Nanobody substitutions against cytochrome b562

Target, soluble cytochrome b562 from Enterobacterales: MKKTLKVLAALTLLGASSWAMAAELADDMDTLAANYKIVLKTDSTDTFKQSLQNMRAAAMDAQKGTPPKLESKAPDSPEMKEFRQGLATLIGQIDQSMALANQGKLEDARKVAEGFKQTRDANHKKFR

Starting nanobody: QLQLQESGPGLVKPSETLSLTCTVSGGSQSDAAYSWSWIRQPPGKGLEWIGHISDNGIANYNPSLKNRVTISVDTSKNQFSLKLSSVTAADTAVYYCARVEYMSQRYTSRGQGTLVTVSS

Backbone model:
């Protein structure tokens, strides 16, 4: 029991801040993913807009996080800047999709949302 | 639940084309929330991303392999495939197909893997 408690305490001390940030970022990514599935399929403009808002909030919060693959990089490193830039681009695309949805142009808004994949693809190649 | 299964020859001669197919069951390959990836693990080395393809046929490749790799989909068979041309012994590896959730970039499913040996 004492050895188990020491290991748990060491893991907590070594990664408490990083683990909390990683867990928060993982929650943001889960929120993005769950709401993106809704955005791609819903016939309700109100549901579509709510899901975009949820995605936008998650993307904004994710900009404060550090992906696990970049934990060794400085916050102002080129890699971290590219990570935040990818999310900023995604936020802009969300706003474009929202504007179309506010005009009642759900099919056009969804077509913009389908383009979110290319933004994520650009980041995937850089952070493989 | 969703399952992925790699199939194809386990032995390929140098300079020839390695060809693998991934069959998707328990789900749809045409789901726009996901991309479909090929990864490999050479003996004694780490995992290497080869590339991925979306439901609409747009593919992205590892720059180190891009001139030799083609990934394609066959939506009617719920399959996606890998062709890697001009293989050498360095291409000997366990090859896996996988599903990636676009927004989270997590691997949500992976096949069991298939060994492909490049040998005369």
């Amino acid at each position: 029991m004492k050895k188990t408690l020491k290991v748990l305490a060491a893991l907590t001390l070594l990664g408490a801040s990083s683990w909390a940030m990683a867990a928060e970022l993982a929650d943001d990514m889960d929120t993005l993913a769950a709401n993106y599935k809704i955005v791609l399929k819903t016939d309700s403009t109100d549901t579509f807009k709510q899901s975009l808002q949820n995605m936008r909030a998650a993307a904004m919060d994710a900009q404060k996080g550090t992906p696990p693959k970049l934990e060794s990089k400085a916050p102002d490193s080129p890699e971290m800047k590219e990570f935040r830039q990818g999310l900023a681009t995604l936020i802009g695309q969300i706003d474009q999709s929202m504007a179309l949805a506010n005009q009642g142009k759900l099919e056009d808004a969804r077509k913009v949302a389908e383009g979110f994949k290319q933004t994520r693809d650009a980041n995937h190649k850089k952070f493989r | 639940q969703l399952q992925l299964q790699e199939s194809g020859p386990g032995l390929v001669k140098p300079s020839e084309t390695l060809s693998l197919t991934c069959t998707v069951s328990g789900g749809s390959q045409s789901d726009a929330a996901y991309s479909w990836s090929w990864i490999r693990q050479p003996p004694g080395k780490g995992l290497e991303w080869i590339g991925h393809i979306s439901d609409n046929g747009i593919a992205n490749y590892n720059p180190s392999l891009k001139n030799r790799v083609t990934i394609s989909v066959d939506t009617s068979k719920n399959q996606f495939s890998l062709k890697l041309s001009s293989v050498t012994a360095a291409d000997t590896a366990v090859y896996y197909c996988a599903r990636v959730e676009y927004m989270s970039q997590r691997y949500t499913s992976r096949g069991q893997g298939t060994l492909v040996t490049v040998s005369s």

The site is mostly helical. The target offers a hydrophobic patch around Leu32, Tyr36, Met55 and Phe116, along with charged residues including Asp30, Lys37, Lys117, Arg120 and Asp121. Numbering runs sequentially along each chain, with no antibody scheme.

Structures and outcomes alike come from computation here, not from an assay. Each variant is made from and compared with the baseline, meaning the best design so far. All substitutions are in the nanobody.

1. Ser104 to Lys and Arg106 to Tyr, both in CDR3. Ser104 rests against target Met29, and Arg106 forms a salt bridge with target Asp30. The way I see it, this pair is a large loss for predicted binding. No reliable placement on the target emerges. Tyrosine cannot supply the charge that pairs with Asp30, which is a plausible cause, though the long lysine may also fit badly.

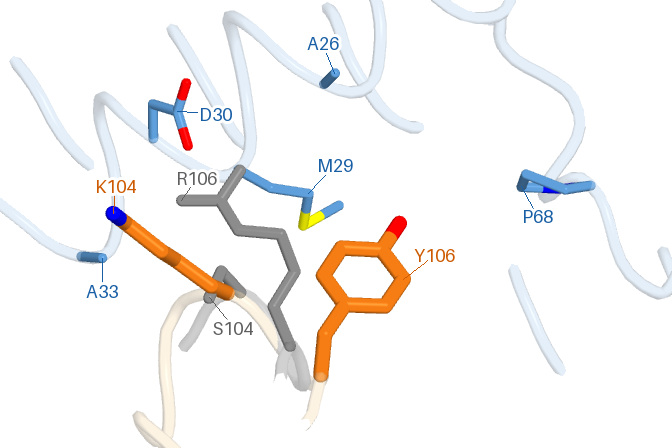
Arg106 to Tyr and Ser104 to Lys on the baseline pose, with old side chains gray, new ones orange, and target Ala26, Met29, Asp30, Ala33 and Pro68 blue. Throughout, dashed lines are the polar contacts of just the one model drawn; the text goes by what most predictions agree on, which may be fewer bonds.

2. Ala32 to Ile and Tyr34 to Val, in CDR1. Ala32 grazes target Tyr36, Leu40 and Lys117, while Tyr34 hydrogen-bonds to target Lys37. What this does, basically, is sharply reduce predicted binding. The complex is too uncertain to read contacts from. Valine has no hydrogen-bonding side chain and isoleucine needs more room than alanine, so either could be responsible.

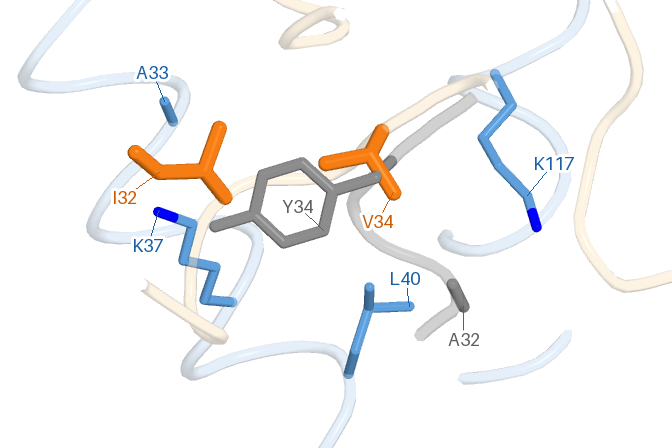
Ala32 to Ile and Tyr34 to Val, overlaid on the baseline pose beside target Ala33, Lys37, Leu40 and Lys117.

3. Asn60 to Arg in CDR2 and Ser104 to Ile in CDR3. Asn60 touches and hydrogen-bonds to target Asp121, and Ser104 meets target Met29. The predicted verdict against this target: strongly unfavorable. Arginine near an aspartate sounds attractive, but no convincing pose results. I suspect that one or both larger side chains crowd the interface.

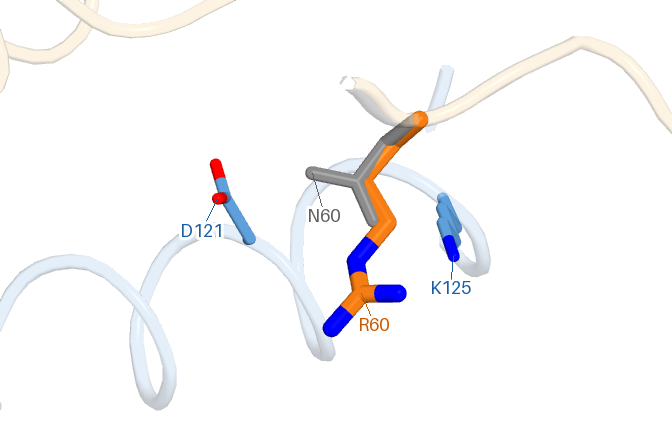
Asn60 to Arg, placed on the baseline pose with target Asp121 and Lys125.

4. Ala32 to Glu and Ala33 to Trp, in CDR1. The first alanine lightly touches target Tyr36, Leu40 and Lys117, and the second sits against target Lys37. Modelled in complex with the target, this variant is seemingly a much weaker binder. Its position is unresolved, but if the loop lies close to the target, swapping methyl groups for an acid and a large ring system could push it away.

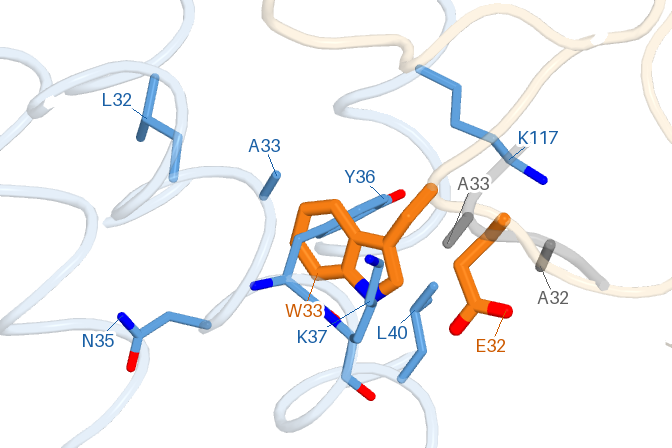
Ala32 to Glu and Ala33 to Trp on the baseline pose, with target Leu32, Ala33, Asn35, Tyr36, Lys37, Leu40 and Lys117.

5. Tyr34 to Asp in CDR1 and Tyr61 to Ala in CDR2. Tyr34 hydrogen-bonds to target Lys37, whereas Tyr61 has no consistent contact with the target. Put simply, the pair is predicted to make this binder stick far less tightly. There is no dependable geometry to inspect. Aspartate may be too short to reach the lysine, or Tyr61 may help support the nanobody's own structure.

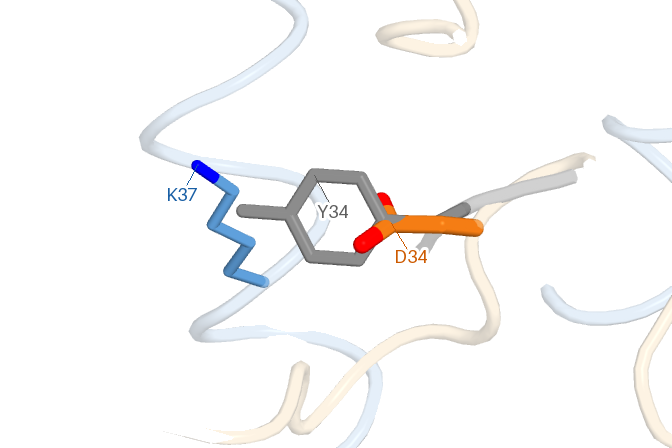
Tyr34 to Asp, superimposed on the baseline pose near target Lys37.

6. Ala32 to Gln and Ala33 to Glu. In the baseline, these CDR1 alanines skim target Tyr36, Leu40 and Lys117 and lean on target Lys37, respectively. With these substitutions, the binder is expected to bind less tightly. The pose is doubtful, so I cannot claim a new salt bridge to Lys37. Once again, longer side chains may not suit this stretch of loop.

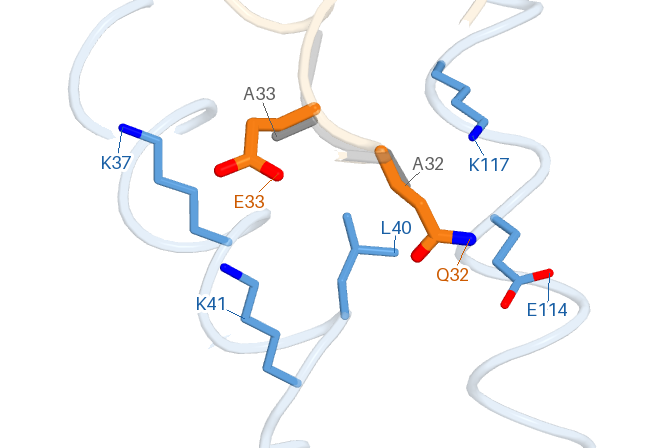
Ala33 to Glu and Ala32 to Gln, with target Lys37, Leu40, Lys41, Glu114 and Lys117.

7. Glu101 to Asp and Met103 to Asp, in CDR3. Glu101 lies against target Ala33 and Lys37, forming a salt bridge with the lysine. Met103 nestles among target Leu32, Ala33, Tyr36, Met55, Phe116 and Arg120, and its backbone hydrogen-bonds to Arg120. As I read the prediction, this is a major loss for binding. No clear binding mode remains. Burying a carboxylate in a hydrophobic pocket is the obvious suspect, although shortening residue 101 could also strain its salt bridge.

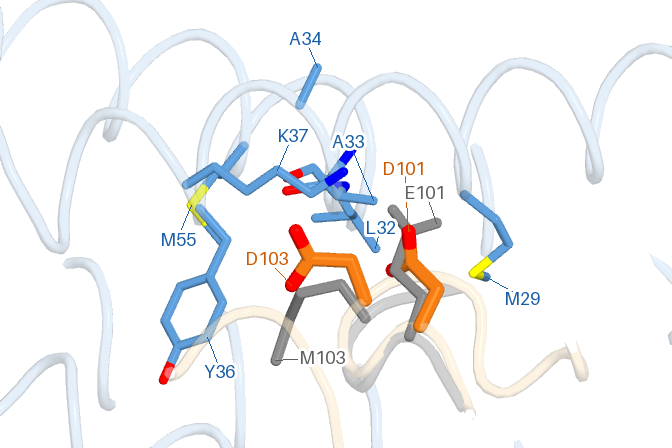
Met103 to Asp and Glu101 to Asp on the baseline pose, with target Met29, Leu32, Ala33, Ala34, Tyr36, Lys37 and Met55.

8. Ala33 to Glu in CDR1 and Glu101 to Phe in CDR3. Both original residues touch target Lys37, with Glu101 supplying the salt bridge and also meeting target Ala33. Basically, the pair cuts computed binding drastically. The nanobody cannot be placed with any certainty. Phenylalanine removes the charge at 101, and an acid on another loop probably cannot stand in for it.

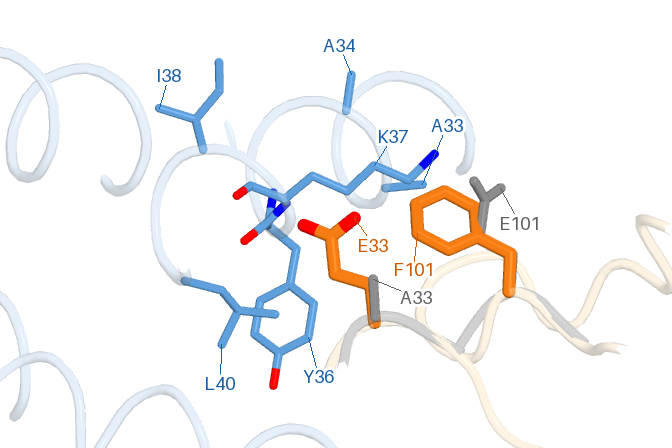
Glu101 to Phe and Ala33 to Glu, laid over the baseline pose with target Ala33, Ala34, Tyr36, Lys37, Ile38 and Leu40.

9. Tyr102 to Ala and Met103 to Phe, in CDR3. Tyr102 lies on target Lys117 and Asp121, and Met103 occupies the hydrophobic pocket. The computed effect against this target: strongly favorable, making this the new baseline. Ala102 contacts target Tyr36 and Lys117. Phe103 keeps most of methionine's neighbors and reaches target Leu90, but gives up Phe116 and the backbone bond to Arg120. The pose shifts, bringing binder Ala32 against target Leu40 and binder Glu101 near the like-charged target Asp30. Binder Ala33 leaves target Lys37, and binder His52 and Asn60 lose their hydrogen bonds to target Asp121. Trimming residue 102 may let the loop seat better, or the ring at 103 may fill the pocket better, but neither substitution is tested alone.

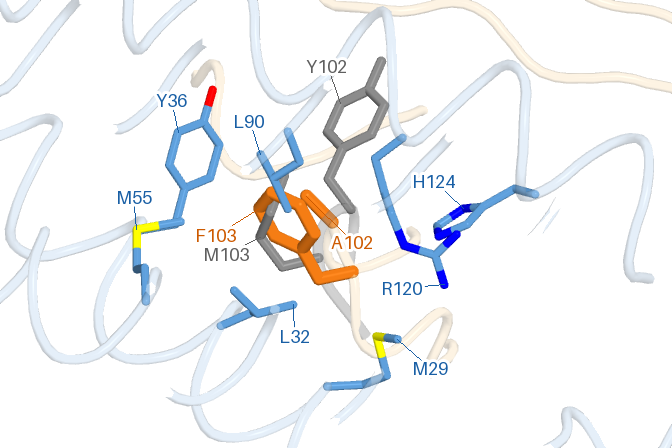
Met103 to Phe and Tyr102 to Ala, with target Met29, Leu32, Tyr36, Met55, Leu90, Arg120 and His124.

10. Ala32 to Trp in CDR1 and Ser54 to Gln in CDR2. Ala32 now touches target Leu40 and hydrogen-bonds through its backbone to target Lys117, while Ser54 brushes target Lys117 and Asp121. In the modelled complex, this variant looks like a far weaker binder. No trustworthy contacts can be assigned. Both substitutions add bulk around Lys117, so crowding seems likely.

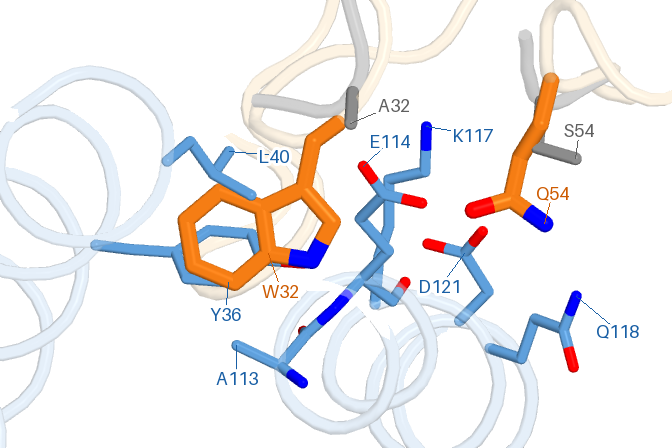
Ala32 to Trp and Ser54 to Gln on the baseline pose, with target Tyr36, Leu40, Ala113, Glu114, Lys117, Gln118 and Asp121.

11. Gln29 to Val in CDR1 and Phe103 to Leu in CDR3. Gln29 makes no lasting target contact, and Phe103 sits among target Leu32, Ala33, Tyr36, Met55, Leu90 and Arg120. Put simply, this binder is predicted to stick more tightly, and both substitutions join the baseline. Leu103 fits against target Leu32, Tyr36, Phe116 and Arg120, regaining the backbone bond to Arg120. Binder Ala33 and Ser104 now meet target Lys37 and Met29, respectively, and binder Ser54 hydrogen-bonds to target Lys117, though binder Tyr34 no longer rests on Lys37. Leucine may let the surrounding loops settle more comfortably. Val29 has no regular target contact either, but could help indirectly.

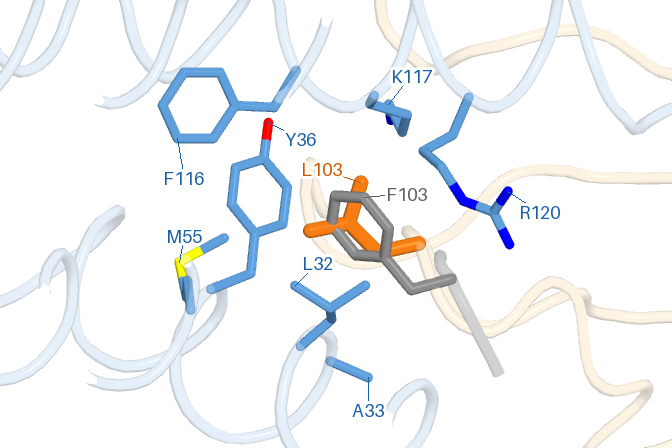
Phe103 to Leu, among target Leu32, Ala33, Tyr36, Met55, Phe116, Lys117 and Arg120.

12. Ser35 to Trp in CDR1 and Gln105 to His in CDR3. Ser35 hydrogen-bonds to target Asp121. Gln105 lies along target Arg120 and His124 and hydrogen-bonds to the Arg120 backbone. With this pair, the binder is expected to bind about as tightly, so the baseline stays. Trp35 covers target Lys117, Gln118 and Asp121, and His105 touches target Arg120, Asp121 and His124, but both original hydrogen bonds go. Binder Asp31 gains a salt bridge to target Lys41, and binder Asn60 a hydrogen bond to Gln118. Binder His52 trades packing for a hydrogen bond at Asp121, while binder Ala33 loses target Lys37. The gains and losses presumably cancel.

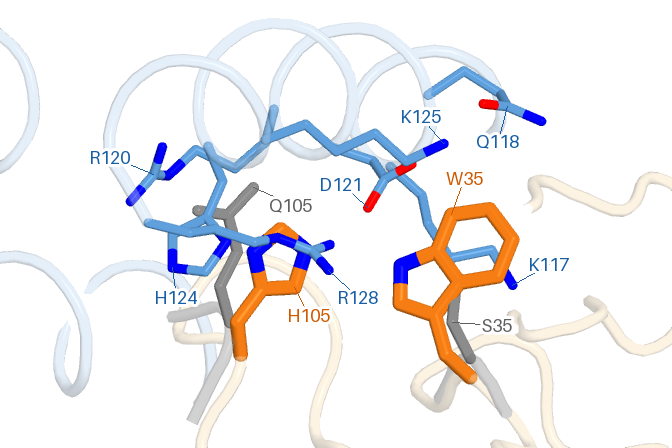
Gln105 to His and Ser35 to Trp, with target Lys117, Gln118, Arg120, Asp121, His124, Lys125 and Arg128.

13. Tyr34 to Glu in CDR1 and Gln105 to Thr in CDR3. Tyr34 now makes a backbone hydrogen bond to target Lys117, and Gln105 bonds to target Arg120 while touching His124. To my eye, this is a heavy loss for predicted binding. The modelled arrangement is unreliable. Threonine may fall short of the Arg120 backbone, or the tyrosine ring may be needed to shape CDR1.

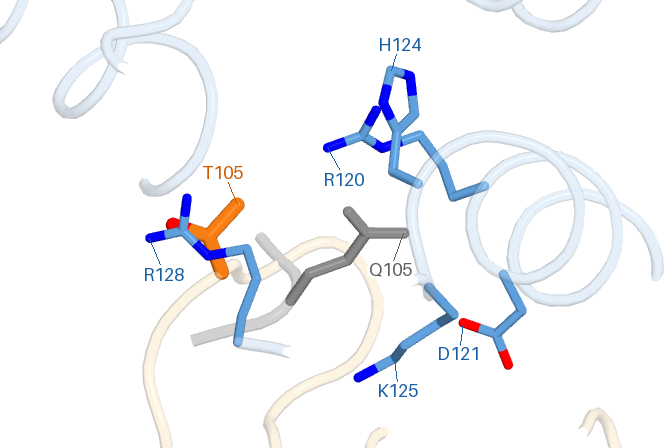
Gln105 to Thr, set on the baseline pose with target Arg120, Asp121, His124, Lys125 and Arg128.

14. Ala32 to Met in CDR1 and Ala102 to Leu in CDR3. The Ala32 backbone bonds to target Lys117, and Ala102 tucks against target Tyr36 and Lys117. What these substitutions do, basically, is greatly reduce expected binding. With no settled pose to examine, my guess is that one or both positions lack room for a larger side chain, even a hydrophobic one.

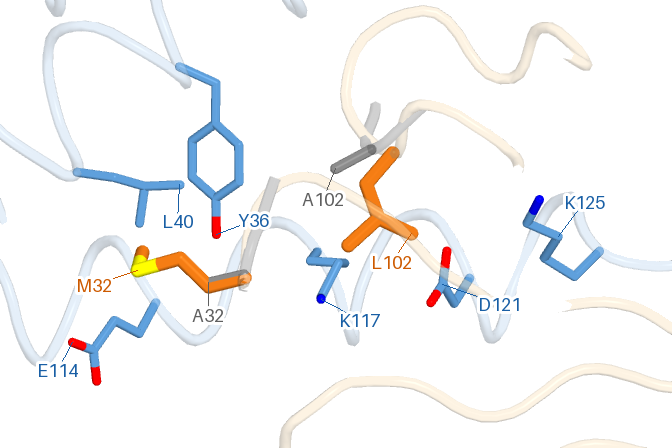
Ala102 to Leu and Ala32 to Met on the baseline pose, with target Tyr36, Leu40, Glu114, Lys117, Asp121 and Lys125.

15. Asp31 to Tyr in CDR1 and Val100 to Gln in CDR3. Asp31 only just reaches target Lys117, and Val100 has no persistent target contact. The prediction against this target: strongly unfavorable. No well-defined complex emerges, and the baseline contacts do not explain the drop. A change in loop shape is one possibility.

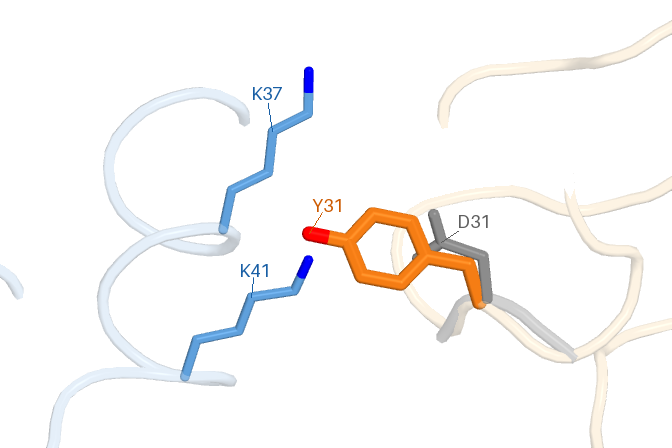
Asp31 to Tyr, overlaid on the baseline pose near target Lys37 and Lys41.

The best design overall is variant 11, which is predicted to bind far better than the start. Its net substitutions are Gln29 to Val, Tyr102 to Ala and Met103 to Leu.

Final nanobody: QLQLQESGPGLVKPSETLSLTCTVSGGSVSDAAYSWSWIRQPPGKGLEWIGHISDNGIANYNPSLKNRVTISVDTSKNQFSLKLSSVTAADTAVYYCARVEALSQRYTSRGQGTLVTVSS

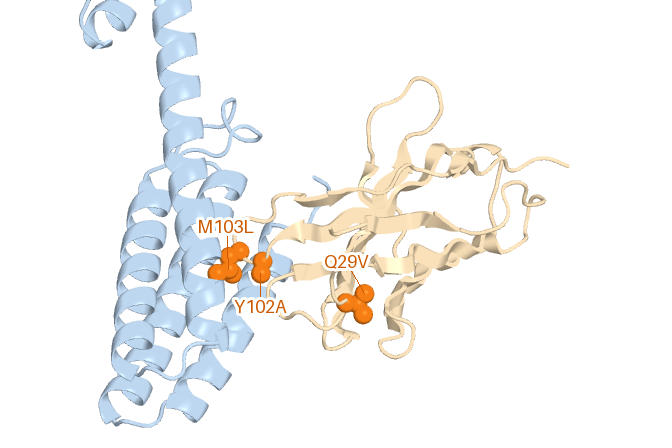
The final complex, with the target pale blue, the binder pale orange and side chains that differ from the start as orange spheres.

So what does this target want? The predictions favor a hydrophobic side chain at binder position 103, leucine in the best design, against target Leu32, Tyr36, Phe116 and Arg120, with a small alanine beside it at 102. Around that core, they favor keeping binder Glu101 paired with target Lys37, binder Arg106 with target Asp30, and a polar residue at 105 that reaches target Arg120 and His124. Target Lys117 is held by the binder's backbone at 32 and 34 and by its Ser54 and Asp55, while binder Ser35 and His52 meet target Asp121.

Because the substitutions come in pairs, blame at any single position is an inference. Still, the predictions argue against enlarging binder Ala32, Ala33 or Ala102, replacing Tyr34, putting an acid at 103, or giving up the CDR3 salt bridges.